# Mutating a minibinder against Psychrobacter BtuF

The target is BtuF, the B12-binding component of a Psychrobacter vitamin B12 ABC transporter.

Target sequence: MLTACHQPITAQKDAQVGNTDNANINIVSPDWGNAATLTAMGYPPIATGDVRVWDRWVGTPELPTSIIDLGIRYQPNAELVAQLPVDLVIDNFFYEHARNLYGDVPSESVMFAAKGDTATWADYTEPTRQLGQLIDEPALAESYITKKSDRYQTGK

Starting binder: MDEEIEKEFKKFKKRKPKVSLKDLIFPADMMDEDVKDYSKKVKDKEKLKLIKKLIKQAKKLAKKKTKDSRLRIIVILILVMRLIQKILQ

The two are predicted to dock like this:
Amino acid sequence: MLTACHQPITAQKDAQVGNTDNANINIVSPDWGNAATLTAMGYPPIATGDVRVWDRWVGTPELPTSIIDLGIRYQPNAELVAQLPVDLVIDNFFYEHARNLYGDVPSESVMFAAKGDTATWADYTEPTRQLGQLIDEPALAESYITKKSDRYQTGK
Amino acid sequence: MDEEIEKEFKKFKKRKPKVSLKDLIFPADMMDEDVKDYSKKVKDKEKLKLIKKLIKQAKKLAKKKTKDSRLRIIVILILVMRLIQKILQ
Repeated sequence: MLTACHQPITAQKDAQVGNTDNANINIVSPDWGNAATLTAMGYPPIATGDVRVWDRWVGTPELPTSIIDLGIRYQPNAELVAQLPVDLVIDNFFYEHARNLYGDVPSESVMFAAKGDTATWADYTEPTRQLGQLIDEPALAESYITKKSDRYQTGK
Repeated sequence: MDEEIEKEFKKFKKRKPKVSLKDLIFPADMMDEDVKDYSKKVKDKEKLKLIKKLIKQAKKLAKKKTKDSRLRIIVILILVMRLIQKILQ
């Protein structure tokens, strides 16, 4: 039984961001680091896991109302996943064991975490740039990084 | 279980993943809450007990800060996720 999170009526495509002839790719990110960053970049995934507790653990950005809840993030609902038009899975190494649910869909690993004992700006910007490259929108990644830098007034 | 931990440790040692100890505590805390949410539906109480022990072990390793603590915590958390996957199916 699906939880209290609402099932979206239709999958939302962000293909109309800007004036482009290309369809946006449909991304599944079961993990929240990738899902939150993609959403903040203006290129949300079509689905992520455990949407029922997003407000508790993540909070911002707010997920689009069209987001599809995969169910448990480390064991997505296989029947649901089989129906999704997934072009690319973006996850991290904690989630690699579940990649077979997506069949032949390509998967890429991006990790949002501090690499040493003290977090650096690069710990955030490097994976954000990876996301930009993976979705073929490097300008969205740079725009988001700039927006975050201006808000905190942190230079590199 | 010890054999599986060592097998996964060797795999991740080659990959040299870089994740701070602080960023490993947060997923361990989330898994504690996941276990609370799932425990009402789970019939395999022995695996649930093992999951709780493994999460506690990971948190203790984070406090010790010994050589390879990060890699061992990563492996333990991966195995916890696999165990949670199994007890839900």

All structures and binding outcomes here are computed, and none has been measured.

## 1. What does Arg15→Leu + Ile74→Glu + Leu77→Ala do?

Arg15, in the binder's first helix, forms a salt bridge with target Glu96, while Ile74 and Leu77, in its fourth, rest on target Phe93 and Phe94 respectively.

The candidate is predicted to diminish binding greatly, so the starting design remains the incumbent. No reliable pose emerges. Losing the salt bridge, putting charge beside an aromatic ring and shortening a hydrophobic side chain could each contribute.

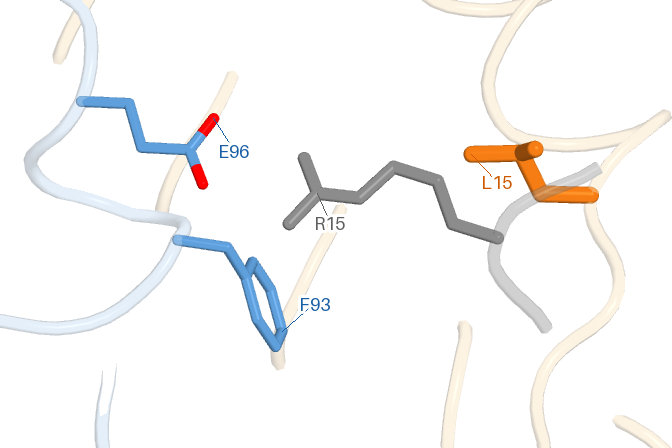
Arg15→Leu overlaid on the earlier pose, with the old side chain gray, the new one orange, and target Phe93 and Glu96 blue. Each close-up shows one of several predicted models, with close polar atoms joined by dashes; the text follows the consensus of the predictions, so the two can differ.

## 2. How does Lys18→Glu + Met30→Gln + Ile78→Val fare?

Binder loop residue Lys18 lies against target Lys115. Met30, in the second helix, touches target Trp32 and Trp57, and Ile78, in the fourth, meets target Phe94.

The combination is computed to be favorable and becomes the incumbent. Each new residue keeps its predecessor's partners. Binder Tyr38 and Gln85 also reach target Tyr74 and His97 respectively, and binder Arg70 hydrogen-bonds to the Lys115 backbone. Relief of repulsion near Lys115 is plausible, though no mutation can take sole credit.

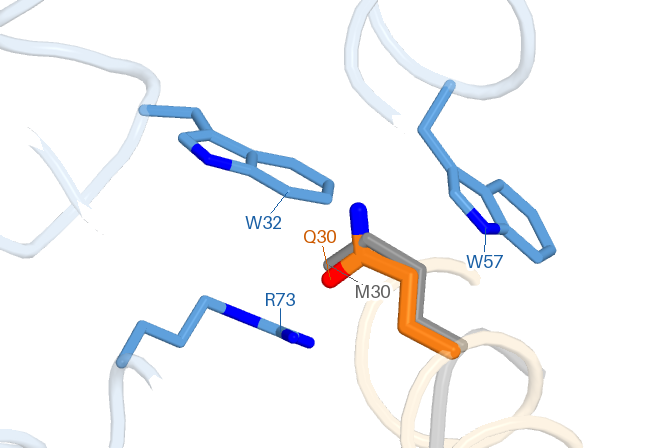
Met30→Gln beside target Trp32, Trp57 and Arg73.

## 3. What follows from Val19→Glu?

Val19, in the binder's loop, nestles against target Phe93, Met111 and Ala113.

This mutation is expected to hurt badly and is dropped. The binder cannot be placed with confidence, probably because a carboxylate must shed water to enter this nonpolar patch and finds no compensating partner there.

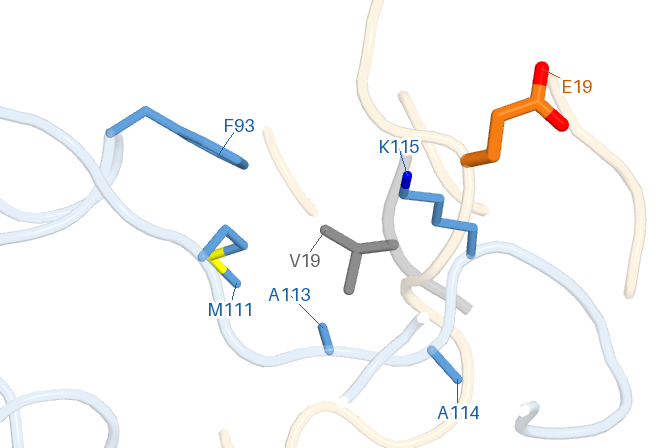
Val19→Glu overlaid on the earlier pose, with target Phe93, Met111, Ala113, Ala114 and Lys115.

## 4. How does Arg15→Trp compare?

Binder Arg15 still pairs with target Glu96 in the incumbent.

Tryptophan is predicted to diminish binding, so arginine stays. The new ring leans on target Phe93, but the salt bridge disappears and binder Gln85 leaves target His97. Aromatic packing here apparently does not repay the loss of a charge pair.

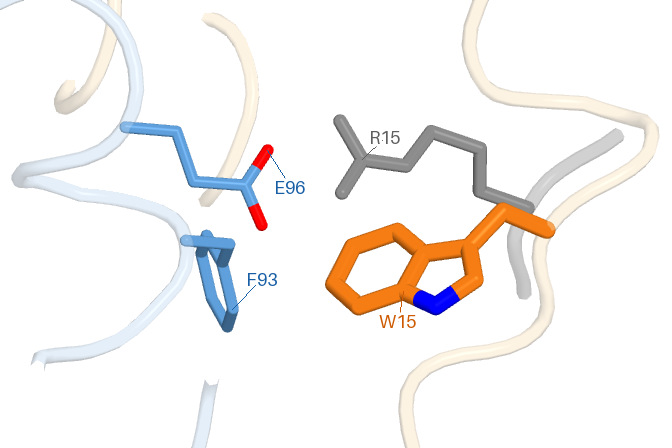
Arg15→Trp with target Phe93 and Glu96.

## 5. What happens with Glu33→Arg?

Glu33, in the binder's second helix, lies against target Arg56 and Trp57 and forms a salt bridge with the arginine.

The charge reversal is computed to be unfavorable and is not kept. Arg33 retains only Trp57, and binder Arg70 loses its hydrogen bond to target Lys115. The likely cost is replacing attraction to Arg56 with a like charge.

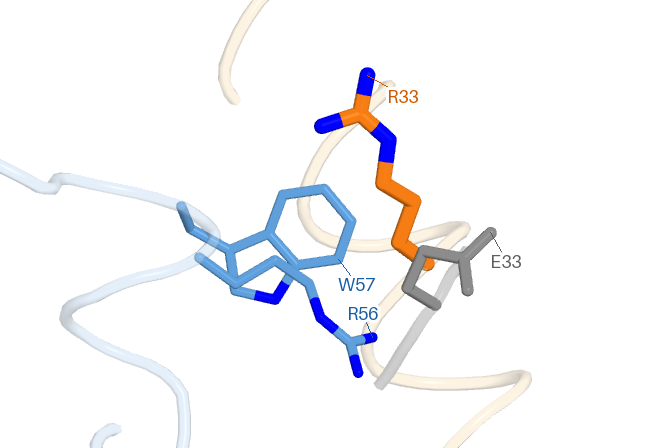
Glu33→Arg with target Arg56 and Trp57.

## 6. What comes of Met31→Leu + Gln85→Ala?

Met31, in the second helix, touches target Tyr74. Gln85, in the fourth, hydrogen-bonds to target Gln75 and contacts target His97.

Together the mutations are predicted to boost binding, and both are carried forward. Leu31 stays on Tyr74, while Ala85 only rests against Gln75. Binder Tyr38 trades Tyr74 for hydrogen bonds to target Asp50 and Arg52, and binder Asp37 settles against Arg52. These polar contacts may outweigh those surrendered, but which mutation matters is unresolved.

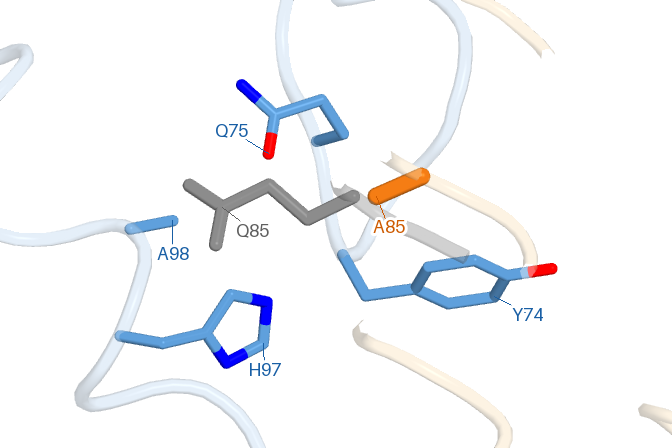
Gln85→Ala with target Tyr74, Gln75, His97 and Ala98.

## 7. Where does Asp23→Val + Asp34→Leu lead?

Both aspartates sit in the binder's second helix. Asp23 touches target Ala113 and hydrogen-bonds to the neighboring Ala114 backbone. Asp34 forms salt bridges with target Arg52 and Arg73 and a hydrogen bond with target Tyr74, although target Asp50 is close.

The pair is expected to hurt severely, and the incumbent stands. Val23 contacts target Phe93 and Ala113, Leu34 keeps only Tyr74, and binder Asp37 and Tyr38 lose their bonds to Arg52. Nonpolar side chains probably leave these polar target groups unsatisfied.

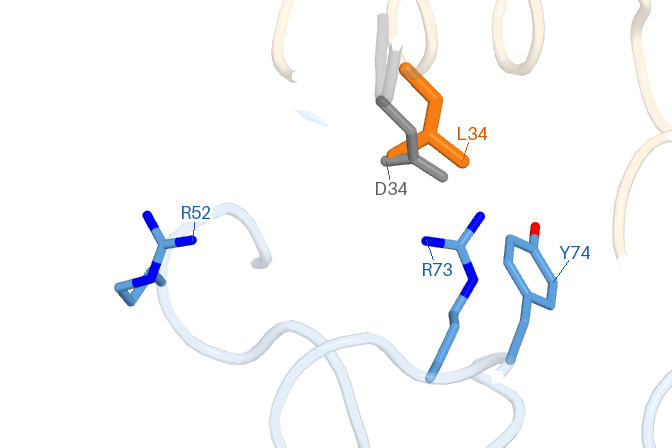
Asp34→Leu with target Arg52, Arg73 and Tyr74.

## 8. What does Met81→His do?

Met81, in the binder's fourth helix, lies among target Tyr74, Phe94 and Tyr95.

Histidine is computed to be favorable and joins the incumbent. It keeps Tyr74 and Phe94 but gives up Tyr95. Meanwhile, binder Ser20, Pro27 and Val78 gain contact with target Gly116, Phe94 and Phe93 respectively. A compact ring may suit these aromatic neighbors and let the binder sit closer.

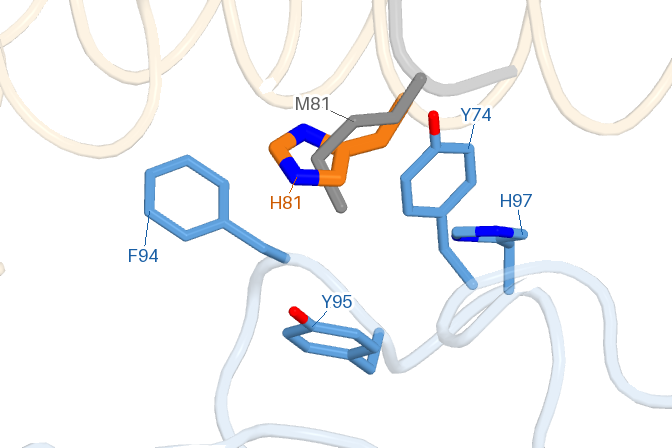
Met81→His with target Tyr74, Phe94, Tyr95 and His97.

## 9. How does Val19→Ile + Lys47→Ile + Leu77→Phe fare?

Binder Val19 now touches target Phe93 and Ala113, and binder Leu77 meets target Phe94. Lys47, in the third helix, has no lasting target contact.

This set is predicted to diminish binding sharply and is discarded. The binder shifts: Ile19 only grazes the target, Phe77 moves to target Arg73 and Tyr74, and Ile47 remains uninvolved. Extra bulk at position 19 or 77 may disturb a close fit.

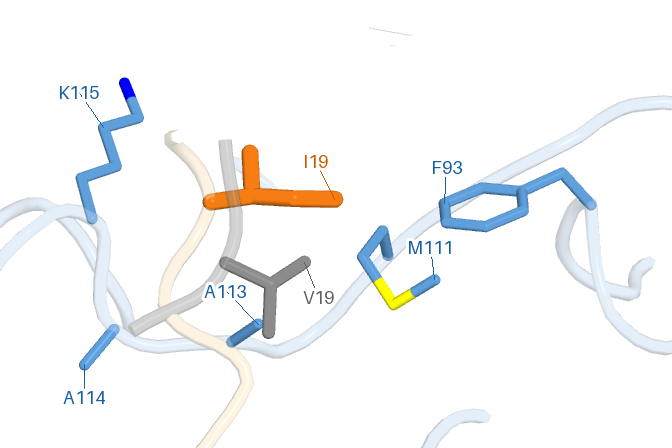
Val19→Ile with target Phe93, Met111, Ala113, Ala114 and Lys115.

## 10. What follows from Glu18→Arg + Leu31→Phe + Asp34→Phe?

Binder Glu18 lies against target Lys115. Binder Leu31 and Asp34 both touch target Tyr74, with Asp34 also pairing with target Arg73.

The result is computed to be highly unfavorable, and nothing is kept. With no dependable pose, contacts cannot explain it. Repulsion near Lys115, crowding around Tyr74 and removal of the carboxylate at position 34 are all possible causes.

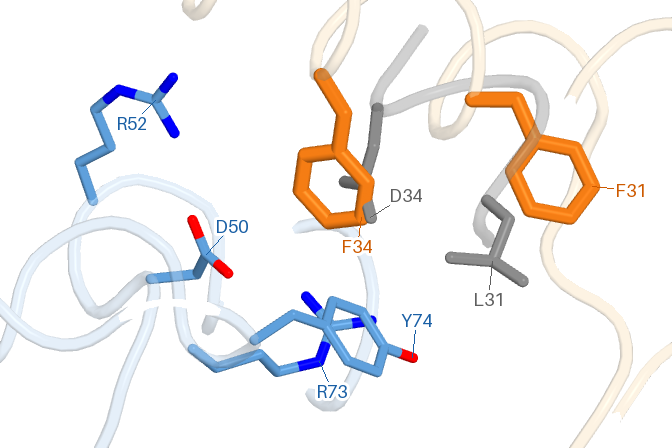
Asp34→Phe + Leu31→Phe with target Asp50, Arg52, Arg73 and Tyr74.

## 11. What happens with Ser20→Ala + Leu31→Phe + Asp34→Tyr?

Ser20, in the binder's loop, shares a backbone hydrogen bond with target Ala114 and touches target Gly116. Binder Leu31 and Asp34 rest on target Tyr74.

These mutations are expected to hurt greatly, leaving the incumbent in place. In a shifted pose, Ala20 touches target Ala113 and Ala114 without the backbone bond, and Phe31 has no stable partner. Tyr34 hydrogen-bonds to target Asp50 and meets target Ile72 and Tyr74, but cannot form a salt bridge. The larger rings may displace the second helix.

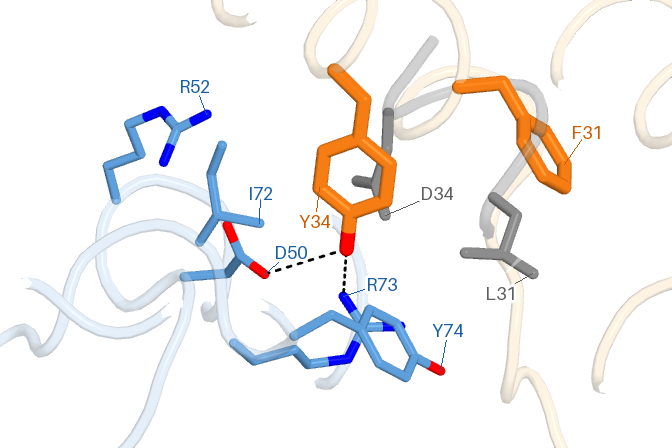
Asp34→Tyr + Leu31→Phe with target Asp50, Arg52, Ile72, Arg73 and Tyr74.

## 12. How does Val19→Tyr + Asp34→Tyr compare?

Binder Val19 sits against target Phe93 and Ala113, while binder Asp34 bonds to target Arg73 and Tyr74.

The tyrosines are predicted to diminish binding steeply, and neither is retained. Tyr19 reaches target Phe93, Met111 and Ala113, yet its loop neighbors Pro17, Glu18 and Ser20 each lose packing. Tyr34 touches target Ile72 and Tyr74 without polar bonds. A displaced loop, the missing salt bridge or both could be responsible.

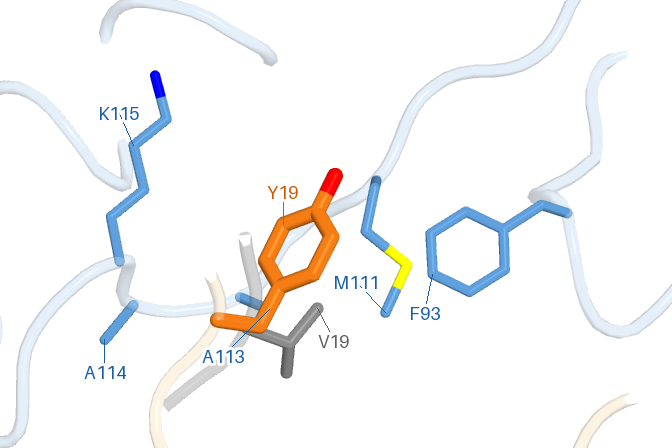
Val19→Tyr with target Phe93, Met111, Ala113, Ala114 and Lys115.

## 13. What comes of Phe26→Arg?

Phe26, in the binder's second helix, leans on target Trp57.

Arginine is expected to help, making this candidate the incumbent. Arg26 hydrogen-bonds to the Trp57 backbone, binder Asp29 comes to rest against that tryptophan, and binder Val19 regains target Met111. A long hydrogen-bond donor seems to use this site better than a phenyl ring.

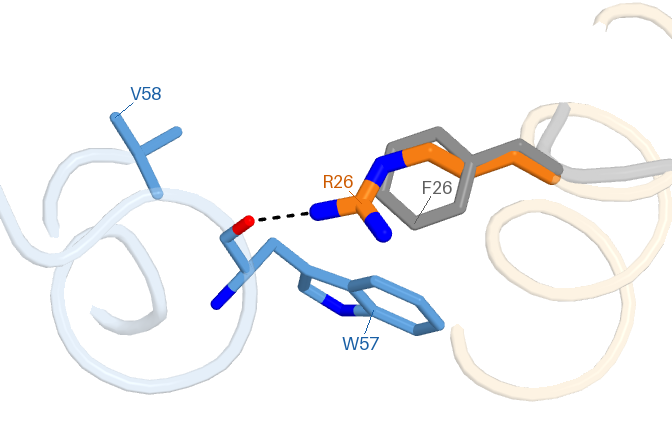
Phe26→Arg with target Trp57 and Val58.

## 14. What does Ala85→Ser do?

Ala85, near the end of the binder's fourth helix, touches target Gln75.

Predicted binding is essentially unchanged, so alanine stays. Serine keeps Gln75 and adds hydrogen bonds to target His97 and the target Tyr74 backbone. These may merely repay the cost of taking the hydroxyl out of water.

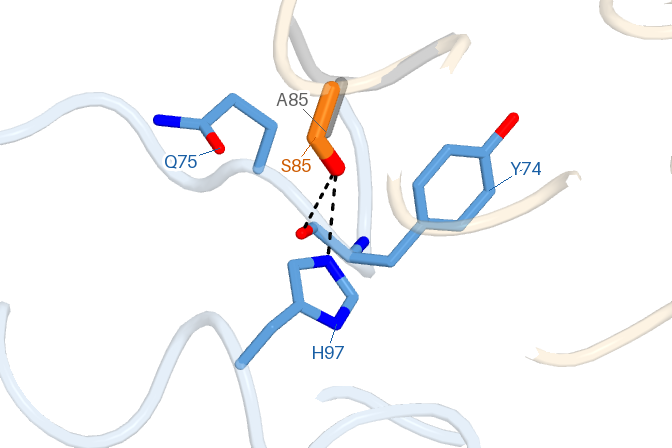
Ala85→Ser with target Tyr74, Gln75 and His97.

## 15. Where does Phe12→Tyr + Arg26→Ser + Ile74→Phe lead?

Binder Phe12, in the first helix, and binder Ile74 both contact target Phe93. Binder Arg26 bonds to the backbone of target Trp57.

The candidate is computed to be strongly unfavorable and is set aside. Phe74 touches target Phe93 and Phe94, but Tyr12 and Ser26 make no lasting contact, and binder Val19 loses Phe93. Serine is probably too short to replace arginine, and the new ring at position 74 may crowd its neighbors away.

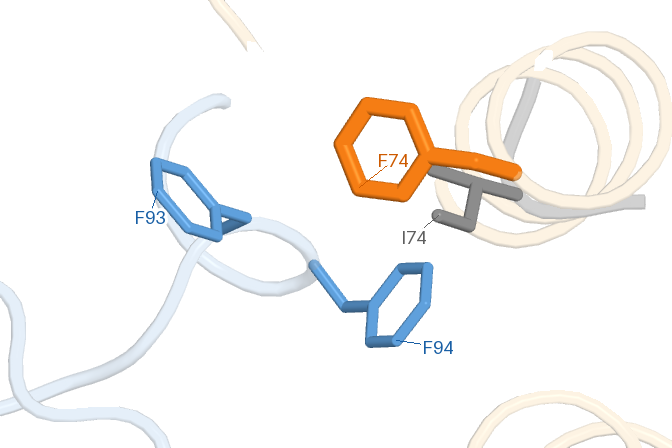
Ile74→Phe with target Phe93 and Phe94.

## 16. What happens with Asp34→Lys?

Binder Asp34 pairs with target Arg52 and Arg73 and hydrogen-bonds to target Tyr74, close to the like charge of target Asp50.

The reversal is computed to be about neutral, and aspartate is retained. Lys34 forms a salt bridge with Asp50 and touches target Ile72 and Tyr74, but sits near positive Arg73. Binder Gln30 gains a hydrogen bond to Arg73, while binder Asp37 loses its bridge to Arg52. This patch of mixed charge seems to offer either sign both attraction and repulsion.

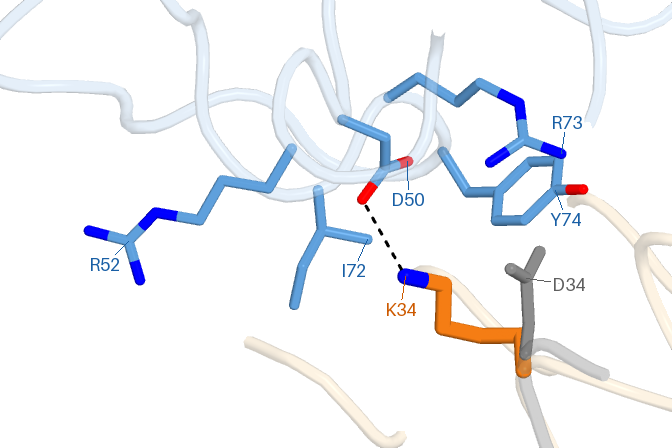
Asp34→Lys with target Asp50, Arg52, Ile72, Arg73 and Tyr74.

## 17. How does Val19→Ile + Leu31→Phe + Leu77→Arg fare?

Binder Val19 contacts target Phe93, Met111 and Ala113. Binder Leu31 and Leu77 lie against target Tyr74 and Phe94 respectively.

The combination is expected to hurt severely and is not adopted. No trustworthy pose is found. Charge against Phe94 is a plausible cause, but added bulk at the other positions cannot be excluded.

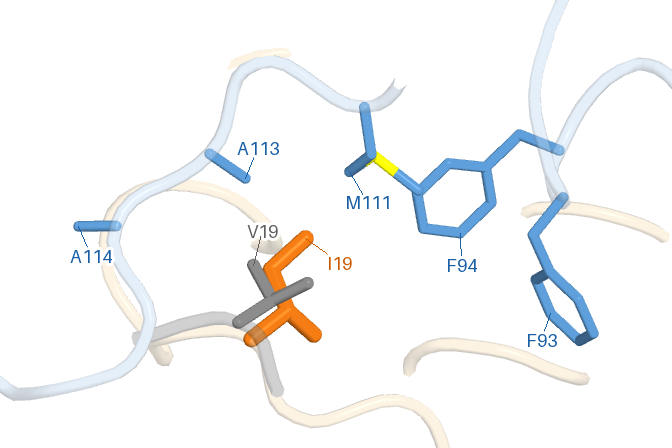
Val19→Ile with target Phe93, Phe94, Met111, Ala113 and Ala114.

## 18. What follows from His81→Gly?

Binder His81 rests against the rings of target Tyr74 and Phe94.

Glycine is predicted to diminish binding greatly, so histidine stays. Gly81 only brushes target Tyr74 and His97, and binder Asp34 loses its hydrogen bond to Tyr74. Removing the side chain probably leaves a gap, and glycine may also loosen the helix.

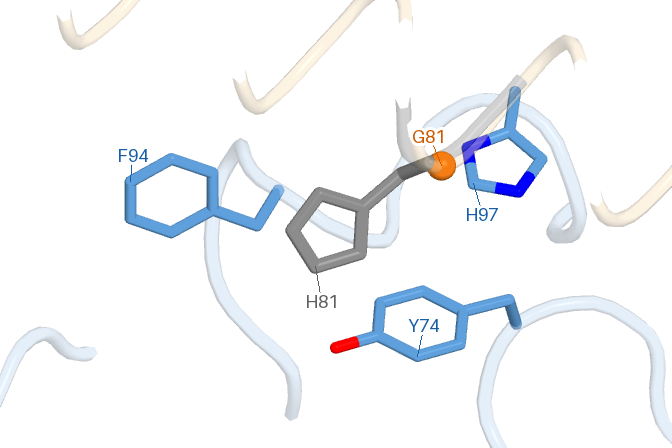
His81→Gly with target Tyr74, Phe94 and His97.

## Which design comes out best?

Candidate 13 is predicted to bind far better than the start, with a confidently modelled interface. It carries Lys18→Glu + Phe26→Arg + Met30→Gln + Met31→Leu + Ile78→Val + Met81→His + Gln85→Ala.

Final binder: MDEEIEKEFKKFKKRKPEVSLKDLIRPADQLDEDVKDYSKKVKDKEKLKLIKKLIKQAKKLAKKKTKDSRLRIIVILVLVHRLIAKILQ

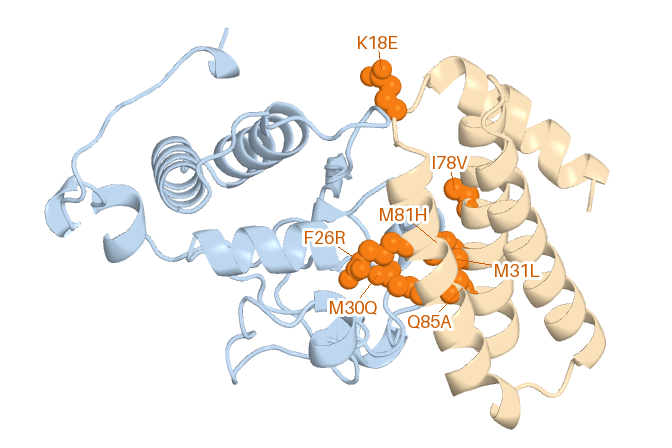
The final complex, with the target pale blue, the binder pale orange and side chains that differ from the start as orange spheres.

## What does this target want from a binder?

The predictions favor closely fitted nonpolar side chains around target Phe93 and Phe94, supplied by binder Phe12, Val19, Ile74, Leu77 and Val78. Binder His81, spanning target Tyr74 and Phe94, is preferred to methionine and strongly preferred to glycine. Nearby, binder Ser20 and Asp23 hold the backbone of target Ala114.

Among polar contacts, the predictions favor binder Arg15 facing target Glu96, binder Glu33 facing target Arg56, and binder Arg26 reaching the target Trp57 backbone. Binder position 34 accepts aspartate or lysine, and position 85 accepts alanine or serine.

They disfavor glutamate at binder position 19, tryptophan at 15 and arginine at 33. Larger residues at 19, phenylalanine at 31, charge or extra bulk at 74 or 77, and nonpolar or aromatic residues at 34 also look best avoided, although each appears only alongside other mutations.